# Mutating a nanobody against a Streptomyces helix-turn-helix domain protein

Target, a helix-turn-helix domain protein from Streptomyces: MPGDKYELYGRPVPPHDPNADIMSVQESAFVLKCSVSHLRRWLAQNPKLRAYSGRRLVTNRKVRETYFRMNQSAKKQLQTAA

Starting nanobody, numbered sequentially: QVQLVETGGGLVQTGGSLRLSCKASGRTSSLLAMGWFRQAPGKERDFVAKILLLLGITTYADSVKGRFTISRDNASNMVYLLMNNLKPEDTAVYYCAALITYNDRPVSPSEVAYWGQGTQVTVSS

A model of the two together, with the target as the first chain:
Amino acid sequence: MPGDKYELYGRPVPPHDPNADIMSVQESAFVLKCSVSHLRRWLAQNPKLRAYSGRRLVTNRKVRETYFRMNQSAKKQLQTAA
Amino acid sequence: QVQLVETGGGLVQTGGSLRLSCKASGRTSSLLAMGWFRQAPGKERDFVAKILLLLGITTYADSVKGRFTISRDNASNMVYLLMNNLKPEDTAVYYCAALITYNDRPVSPSEVAYWGQGTQVTVSS
């Protein structure tokens, strides 16, 4: 079952550990350069890839790679930060 | 400004191995990928490998797949190219490259934001 809907919504956040295998959905969205809502919807459409750490929806590295290759939106060139 | 410093080039026999290192310094927060190109005498600068710094996804030129491995250490702003089973045709100046694009496709030189000065790799028969 998904965790608290309010806790799973929100903006992408930088991962606590950028080398971690397991990331929250907000951290996953940050490294994938996608919205949290798009990632949540994609995971709902791919239930065998869904995983939880406690009550929190998470991804592992393989799931993030699968998302990235299937959802070409993360291929957009990003603006250079000042 | 970003500076890239390559180390680890040299002379090696066919079948040997080398590891190249590239340290990024300066205003590195805008970088999204780092990689390697190479230029053999009389040739254009060709893509070798890249790694997406946030995701760790790697892309390789076909000519090096299975022999070369790119890796990163985000804590130290280092990128490495481990080159195994080297062949004379791998002889080239190897350039570290920093990118502001975020995809898993091979890269043309025109897409590179910053270049290193290059390090010579020579593979003898």

All structures and outcomes here were predicted by computer, and none was confirmed by experiment.

## S29K and L54P

In the starting nanobody, the first baseline, L54 in CDR2 rested against target F30 and V31, while S29 in CDR1 made no lasting contact. With S29K and L54P, it was a far poorer predicted binder. No reliable complex emerged, possibly because proline shortened a hydrophobic contact and constrained the loop.

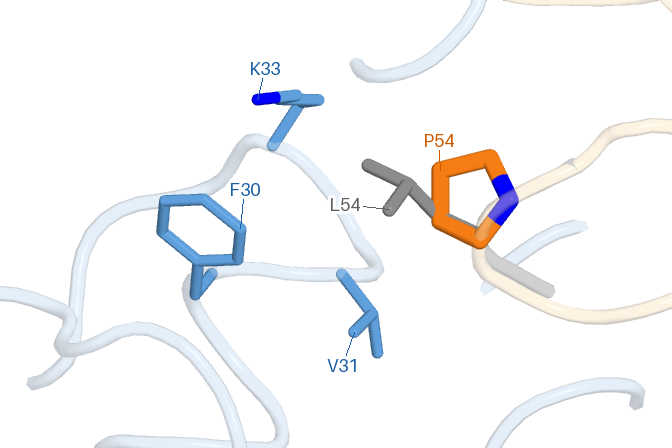
L54P overlaid on the earlier pose near target F30, V31 and K33, with the old side chain gray, the new orange and target residues blue. In every panel, a dashed line is a polar contact in that particular model; the text follows the consensus of the predictions, so the two can differ.

## L54P and L99G

L54P was next paired with L99G, at a CDR3 position without a regular target partner. This mutant came out far behind in the prediction and could not be placed with confidence. Proline was the common factor, but neither pair separated its effect from its companion's.

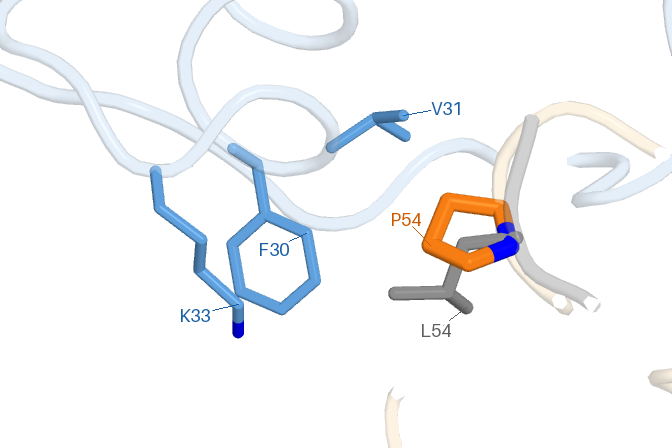
L54P beside target F30, V31 and K33.

## L52K and Y102L

Binder L52 and Y102 both leaned on target F68, and Y102 also touched target K33 and hydrogen-bonded to the backbone of target V31. Together, L52K and Y102L were predicted to be strongly deleterious. The pose became uncertain, plausibly because a charge arrived beside an aromatic ring while leucine shortened the reach of position 102.

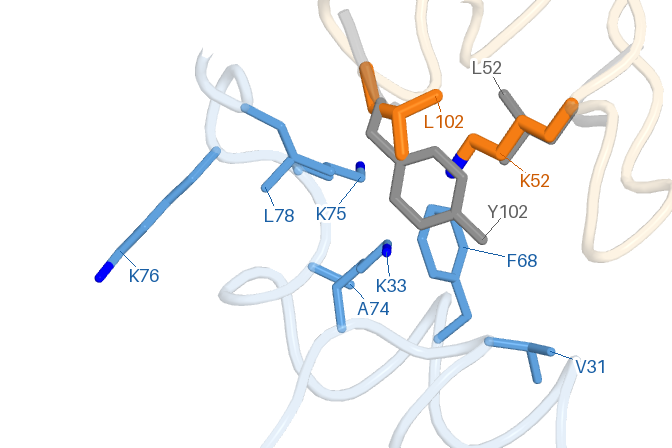
L52K and Y102L overlaid on the earlier pose near target V31, K33 and F68.

## R27Y and L55F

R27Y changed a CDR1 residue with no stable contact, and L55F enlarged a CDR2 leucine nestled among target V31, L32 and F68. The result was a much poorer predicted binder, lacking a dependable pose. A phenyl ring may have been too bulky for that hydrophobic patch.

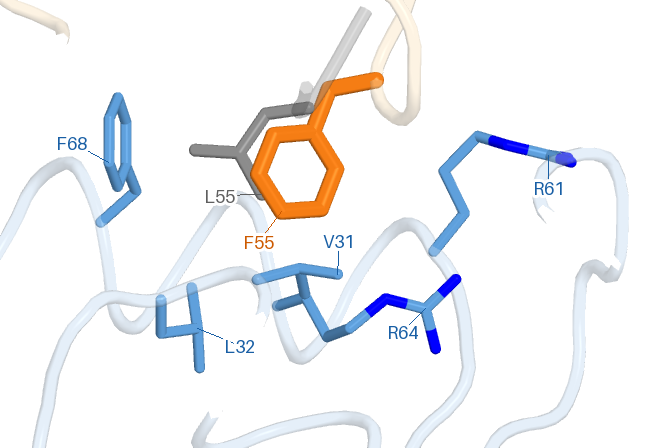
L55F among target V31, L32, R64 and F68.

## L52M and I57L

Two conservative CDR2 mutations, L52M and I57L, altered residues lying against target F68, with I57 also meeting target E65. The prediction put this mutant far behind, with no convincing placement. Since both side chains stayed hydrophobic, shape probably mattered along this target helix.

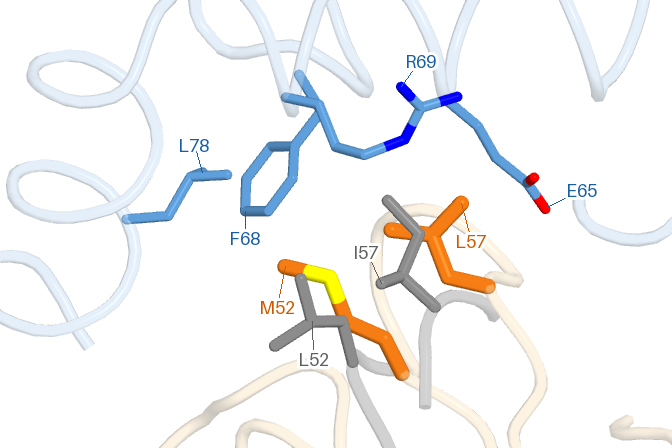
L52M and I57L near target E65, F68 and R69.

## S30L and D104N

Binder D104 in CDR3 touched target F68 and formed salt bridges with target R69 and K75, whereas binder S30 had no consistent partner. Combining S30L with D104N was predicted to be highly deleterious. No clear pose remained, and losing the charge that complemented two basic residues was one likely cause.

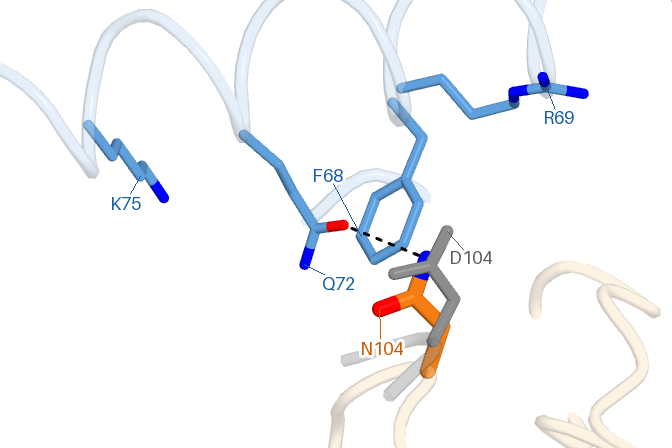
D104N with target F68, R69, Q72 and K75.

## R27W and N103W

Tryptophan replaced both the noncontacting binder R27 and N103, a CDR3 residue that only grazed target F68. The mutant came out far behind in the prediction. Its placement was unresolved, and the sparse original contacts offered little explanation.

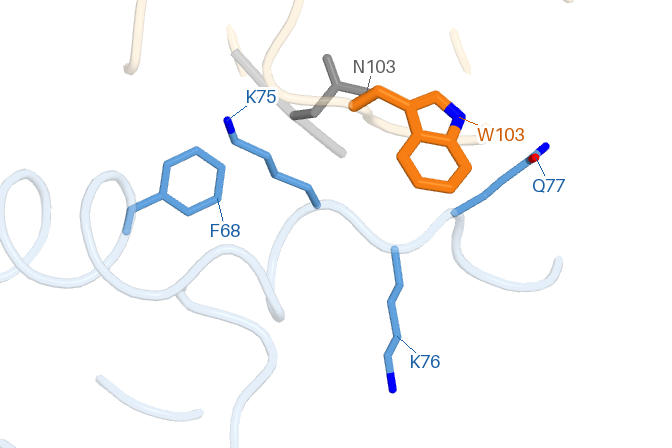
N103W overlaid on the earlier pose near target F68, K75 and K76.

## Y102M and N103T

Y102M removed the hydroxyl that bonded to the backbone of target V31, and N103T altered the neighbor that skimmed target F68. The pair was predicted to be neutral and was not kept. M102 lay against target L32, K33 and F68, while T103 brushed target F68 and Q72. Flexible hydrophobic packing may have made up for the missing hydrogen bond.

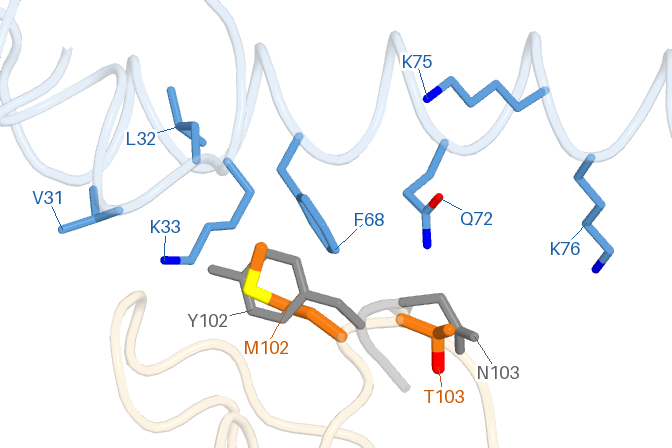
Y102M and N103T near target L32, K33, F68 and Q72.

## S30L and Y102K

S30L, outside the contact surface, returned with Y102K, which replaced the tyrosine beside target K33 and F68. This was a far poorer predicted binder, with no trustworthy pose. Lysine is flexible like methionine, but its charge may have been unwelcome near target K33.

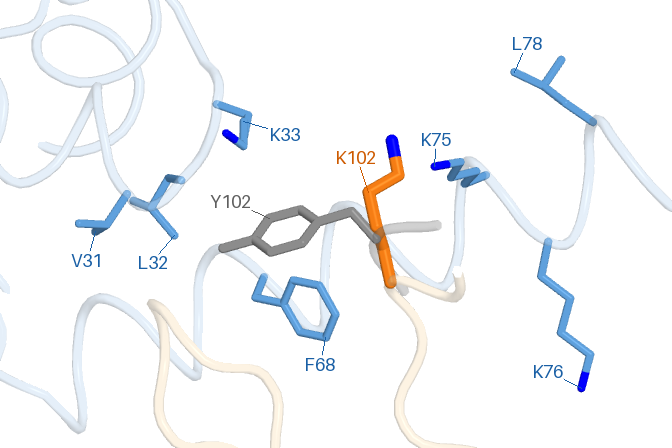
Y102K near target V31, L32, K33 and F68.

## Y102L and N103D

Y102L removed the hydrogen-bonding tyrosine, while N103D put an acid at the fringe of target F68. The combination was predicted to be strongly deleterious, leaving the complex poorly defined. Branched leucine might have fitted worse than methionine, although the new charge could also have contributed.

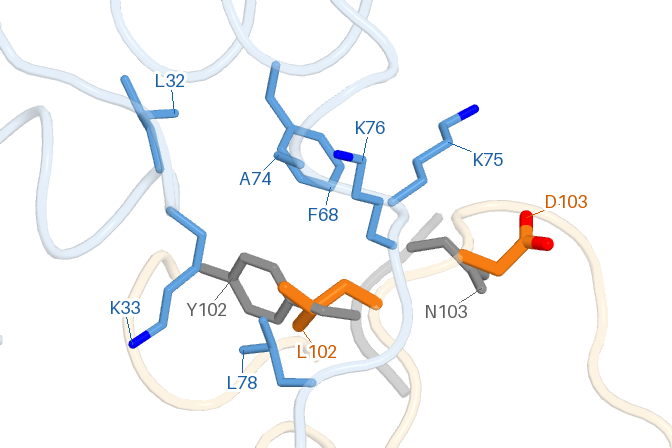
Y102L and N103D overlaid on the earlier pose near target K33, F68 and K75.

## S30R and N103Y

S30R and N103Y enlarged two binder residues, the first without lasting contact and the second just reaching target F68. In the prediction they came out far behind, and no reliable pose was found. As with tryptophan, a large ring at 103 may have disturbed CDR3.

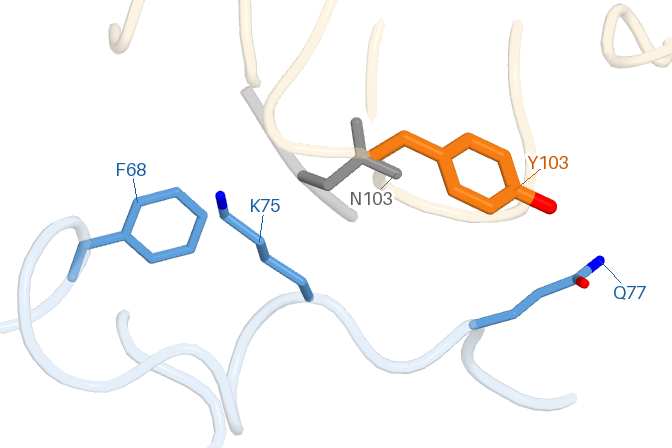
N103Y overlaid on the earlier pose near target F68, K75 and Q77.

## Y102L and N103S

Leucine again replaced the tyrosine touching target V31, K33 and F68, now with a small serine at the peripheral position 103. The mutant was a much poorer predicted binder and had no settled placement. Three losses with different companions cast suspicion on Y102L, without isolating it.

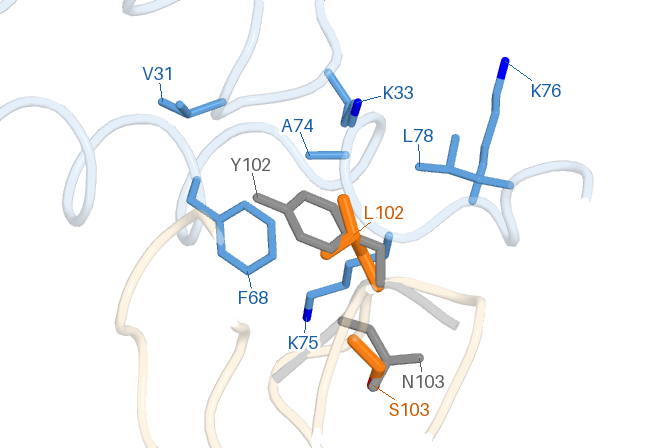
Y102L and N103S overlaid on the earlier pose near target V31, K33 and F68.

## L31V and L54P

Still on the starting design, L31V trimmed a CDR1 residue with no steady partner, and L54P replaced the leucine on target F30 and V31. This mutant came out ahead in the prediction and became the baseline.

The pose shifted. P54 sat against target P18, M23 and V31, and its backbone accepted a hydrogen bond from target R64. Binder V31 grazed target P18, binder L32 packed against that same proline, and binder L55 traded target V31 for R64. Binder L52 and Y102 lost target F68, and framework R72 approached the like-charged target R61. Given the earlier losses with proline, its value seemed to depend on context, with valine at 31 perhaps allowing the new seating.

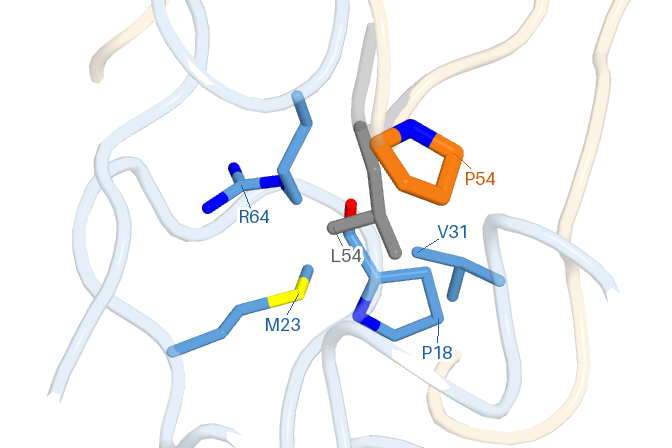
L54P with the old binder overlaid on the new pose, near target P18, M23, V31 and R64.

## P54L and Y102L

P54L reverted the proline touching target P18, M23, V31 and R64, while Y102L removed the tyrosine on target V31 and K33. The pair was predicted to be severely deleterious and gave no credible pose. The shifted arrangement may have needed proline, but Y102L had accompanied only large losses.

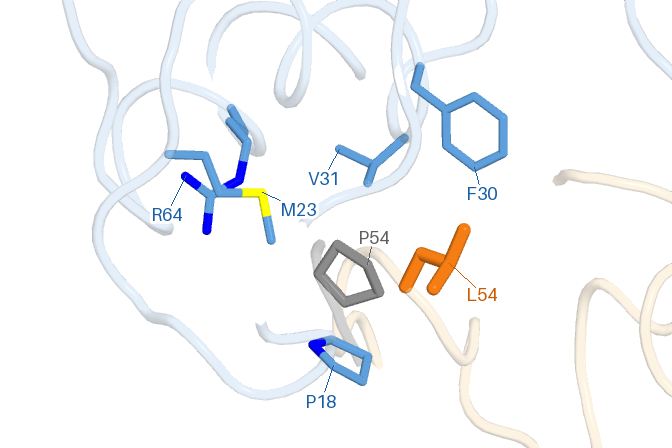
P54L near target P18, M23, V31 and R64.

## I100K and Y102M

In CDR3, I100K changed a residue with no persistent contact, and Y102M replaced the tyrosine bonded to the backbone of target V31. The mutant was a better predicted binder, and both mutations joined the baseline.

M102 packed against target V31 without the hydrogen bond or the contact with target K33, and K100 found no regular partner. Binder I57 gained target R69, while binder L55 lost target L32. Methionine plausibly suited this nonpolar spot, though the contacts did not reveal which mutation brought the gain.

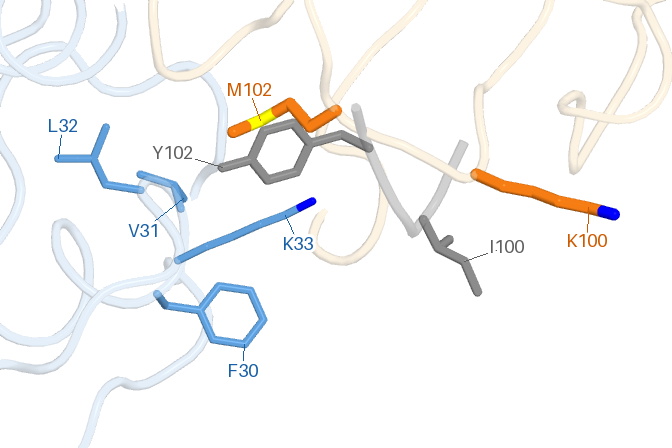
I100K and Y102M with target F30, V31, L32 and K33.

## L55V and L99G

L55V shortened the side chain lying on target R64 and F68, and L99G removed one that had no sustained contact. These mutations were predicted to be beneficial and were carried forward.

V55 kept both partners and added target E65. Binder L52 and M102 now reached target F68, although P54 lost target M23. The smaller valine may have let the target helix settle closer, or glycine may have freed CDR3 to adjust. L99G, earlier part of a large loss, was at least tolerated here.

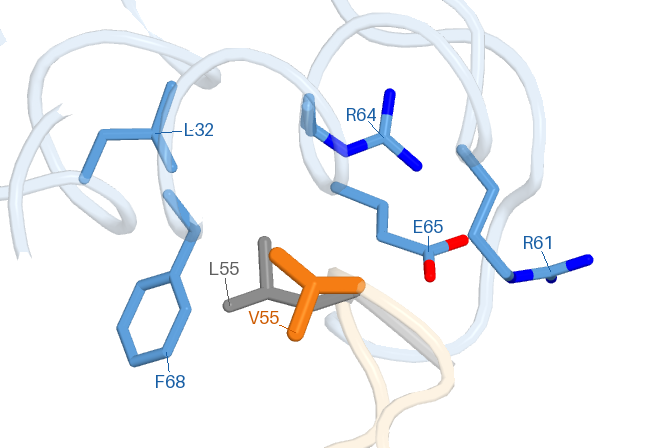
L55V near target R61, R64, E65 and F68.

## L32I and V55T

L32I reshaped the binder leucine on target P18, and V55T added a hydroxyl where valine met target R64, E65 and F68. The mutant came out far behind in the prediction and was dropped. It had no secure pose, perhaps because burying a hydroxyl was costly or because isoleucine's branching spoiled the fit.

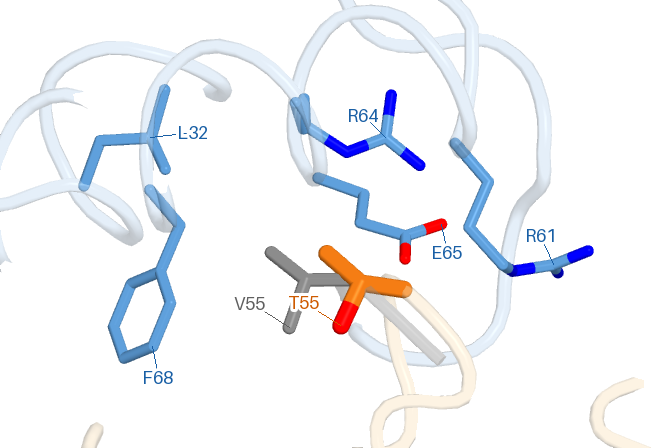
V55T overlaid on the earlier pose near target R64, E65 and F68.

## The resulting design

The best design carried L31V, L54P, L55V, L99G, I100K and Y102M. It was a far better predicted binder than the start, with a confidently modelled interface.

Its sequence: QVQLVETGGGLVQTGGSLRLSCKASGRTSSVLAMGWFRQAPGKERDFVAKILLPVGITTYADSVKGRFTISRDNASNMVYLLMNNLKPEDTAVYYCAAGKTMNDRPVSPSEVAYWGQGTQVTVSS

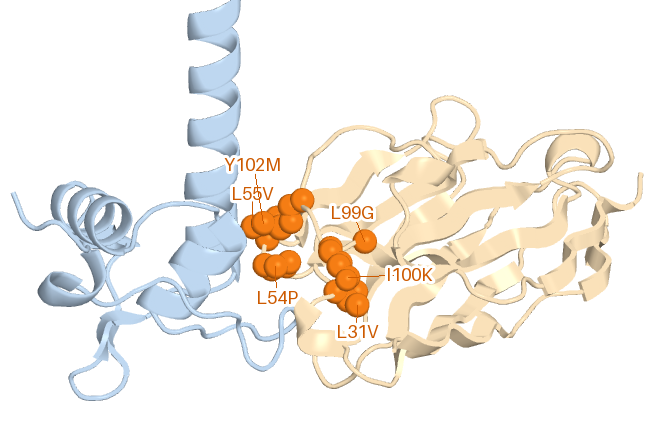
The final complex, with the target pale blue, the binder pale orange and side chains differing from the start as orange spheres.

## What this target wants from a binder

The predictions favored closely fitted hydrophobic side chains around target F68, supplied by binder L52, V55, I57 and M102. V55 and I57 also lay along the same helix, between them touching target R64, E65 and R69, whose side chains offer nonpolar stems. Binder D104 touched target F68 too, and was best left as aspartate on the limited evidence, though its original salt bridges were absent from the final model.

A second patch centered on the target loop at P18 and N19. Binder L32 and P54 covered target P18, with P54 also meeting target V31 and hydrogen-bonding to target R64. Target N19 packed against binder L53 and formed hydrogen bonds with framework R72 and the backbones of binder D73 and S76.

In the binder, the predictions thus favored proline at 54 together with valine at 31, a compact nonpolar residue at 55, and methionine at 102. They disfavored mutants carrying phenylalanine or threonine at 55, leucine or lysine at 102, large rings at 103, or the replacements tried at 32, 52 and 57. Because every mutation came with a partner, these preferences applied to combinations, and any single residue's role remained an inference.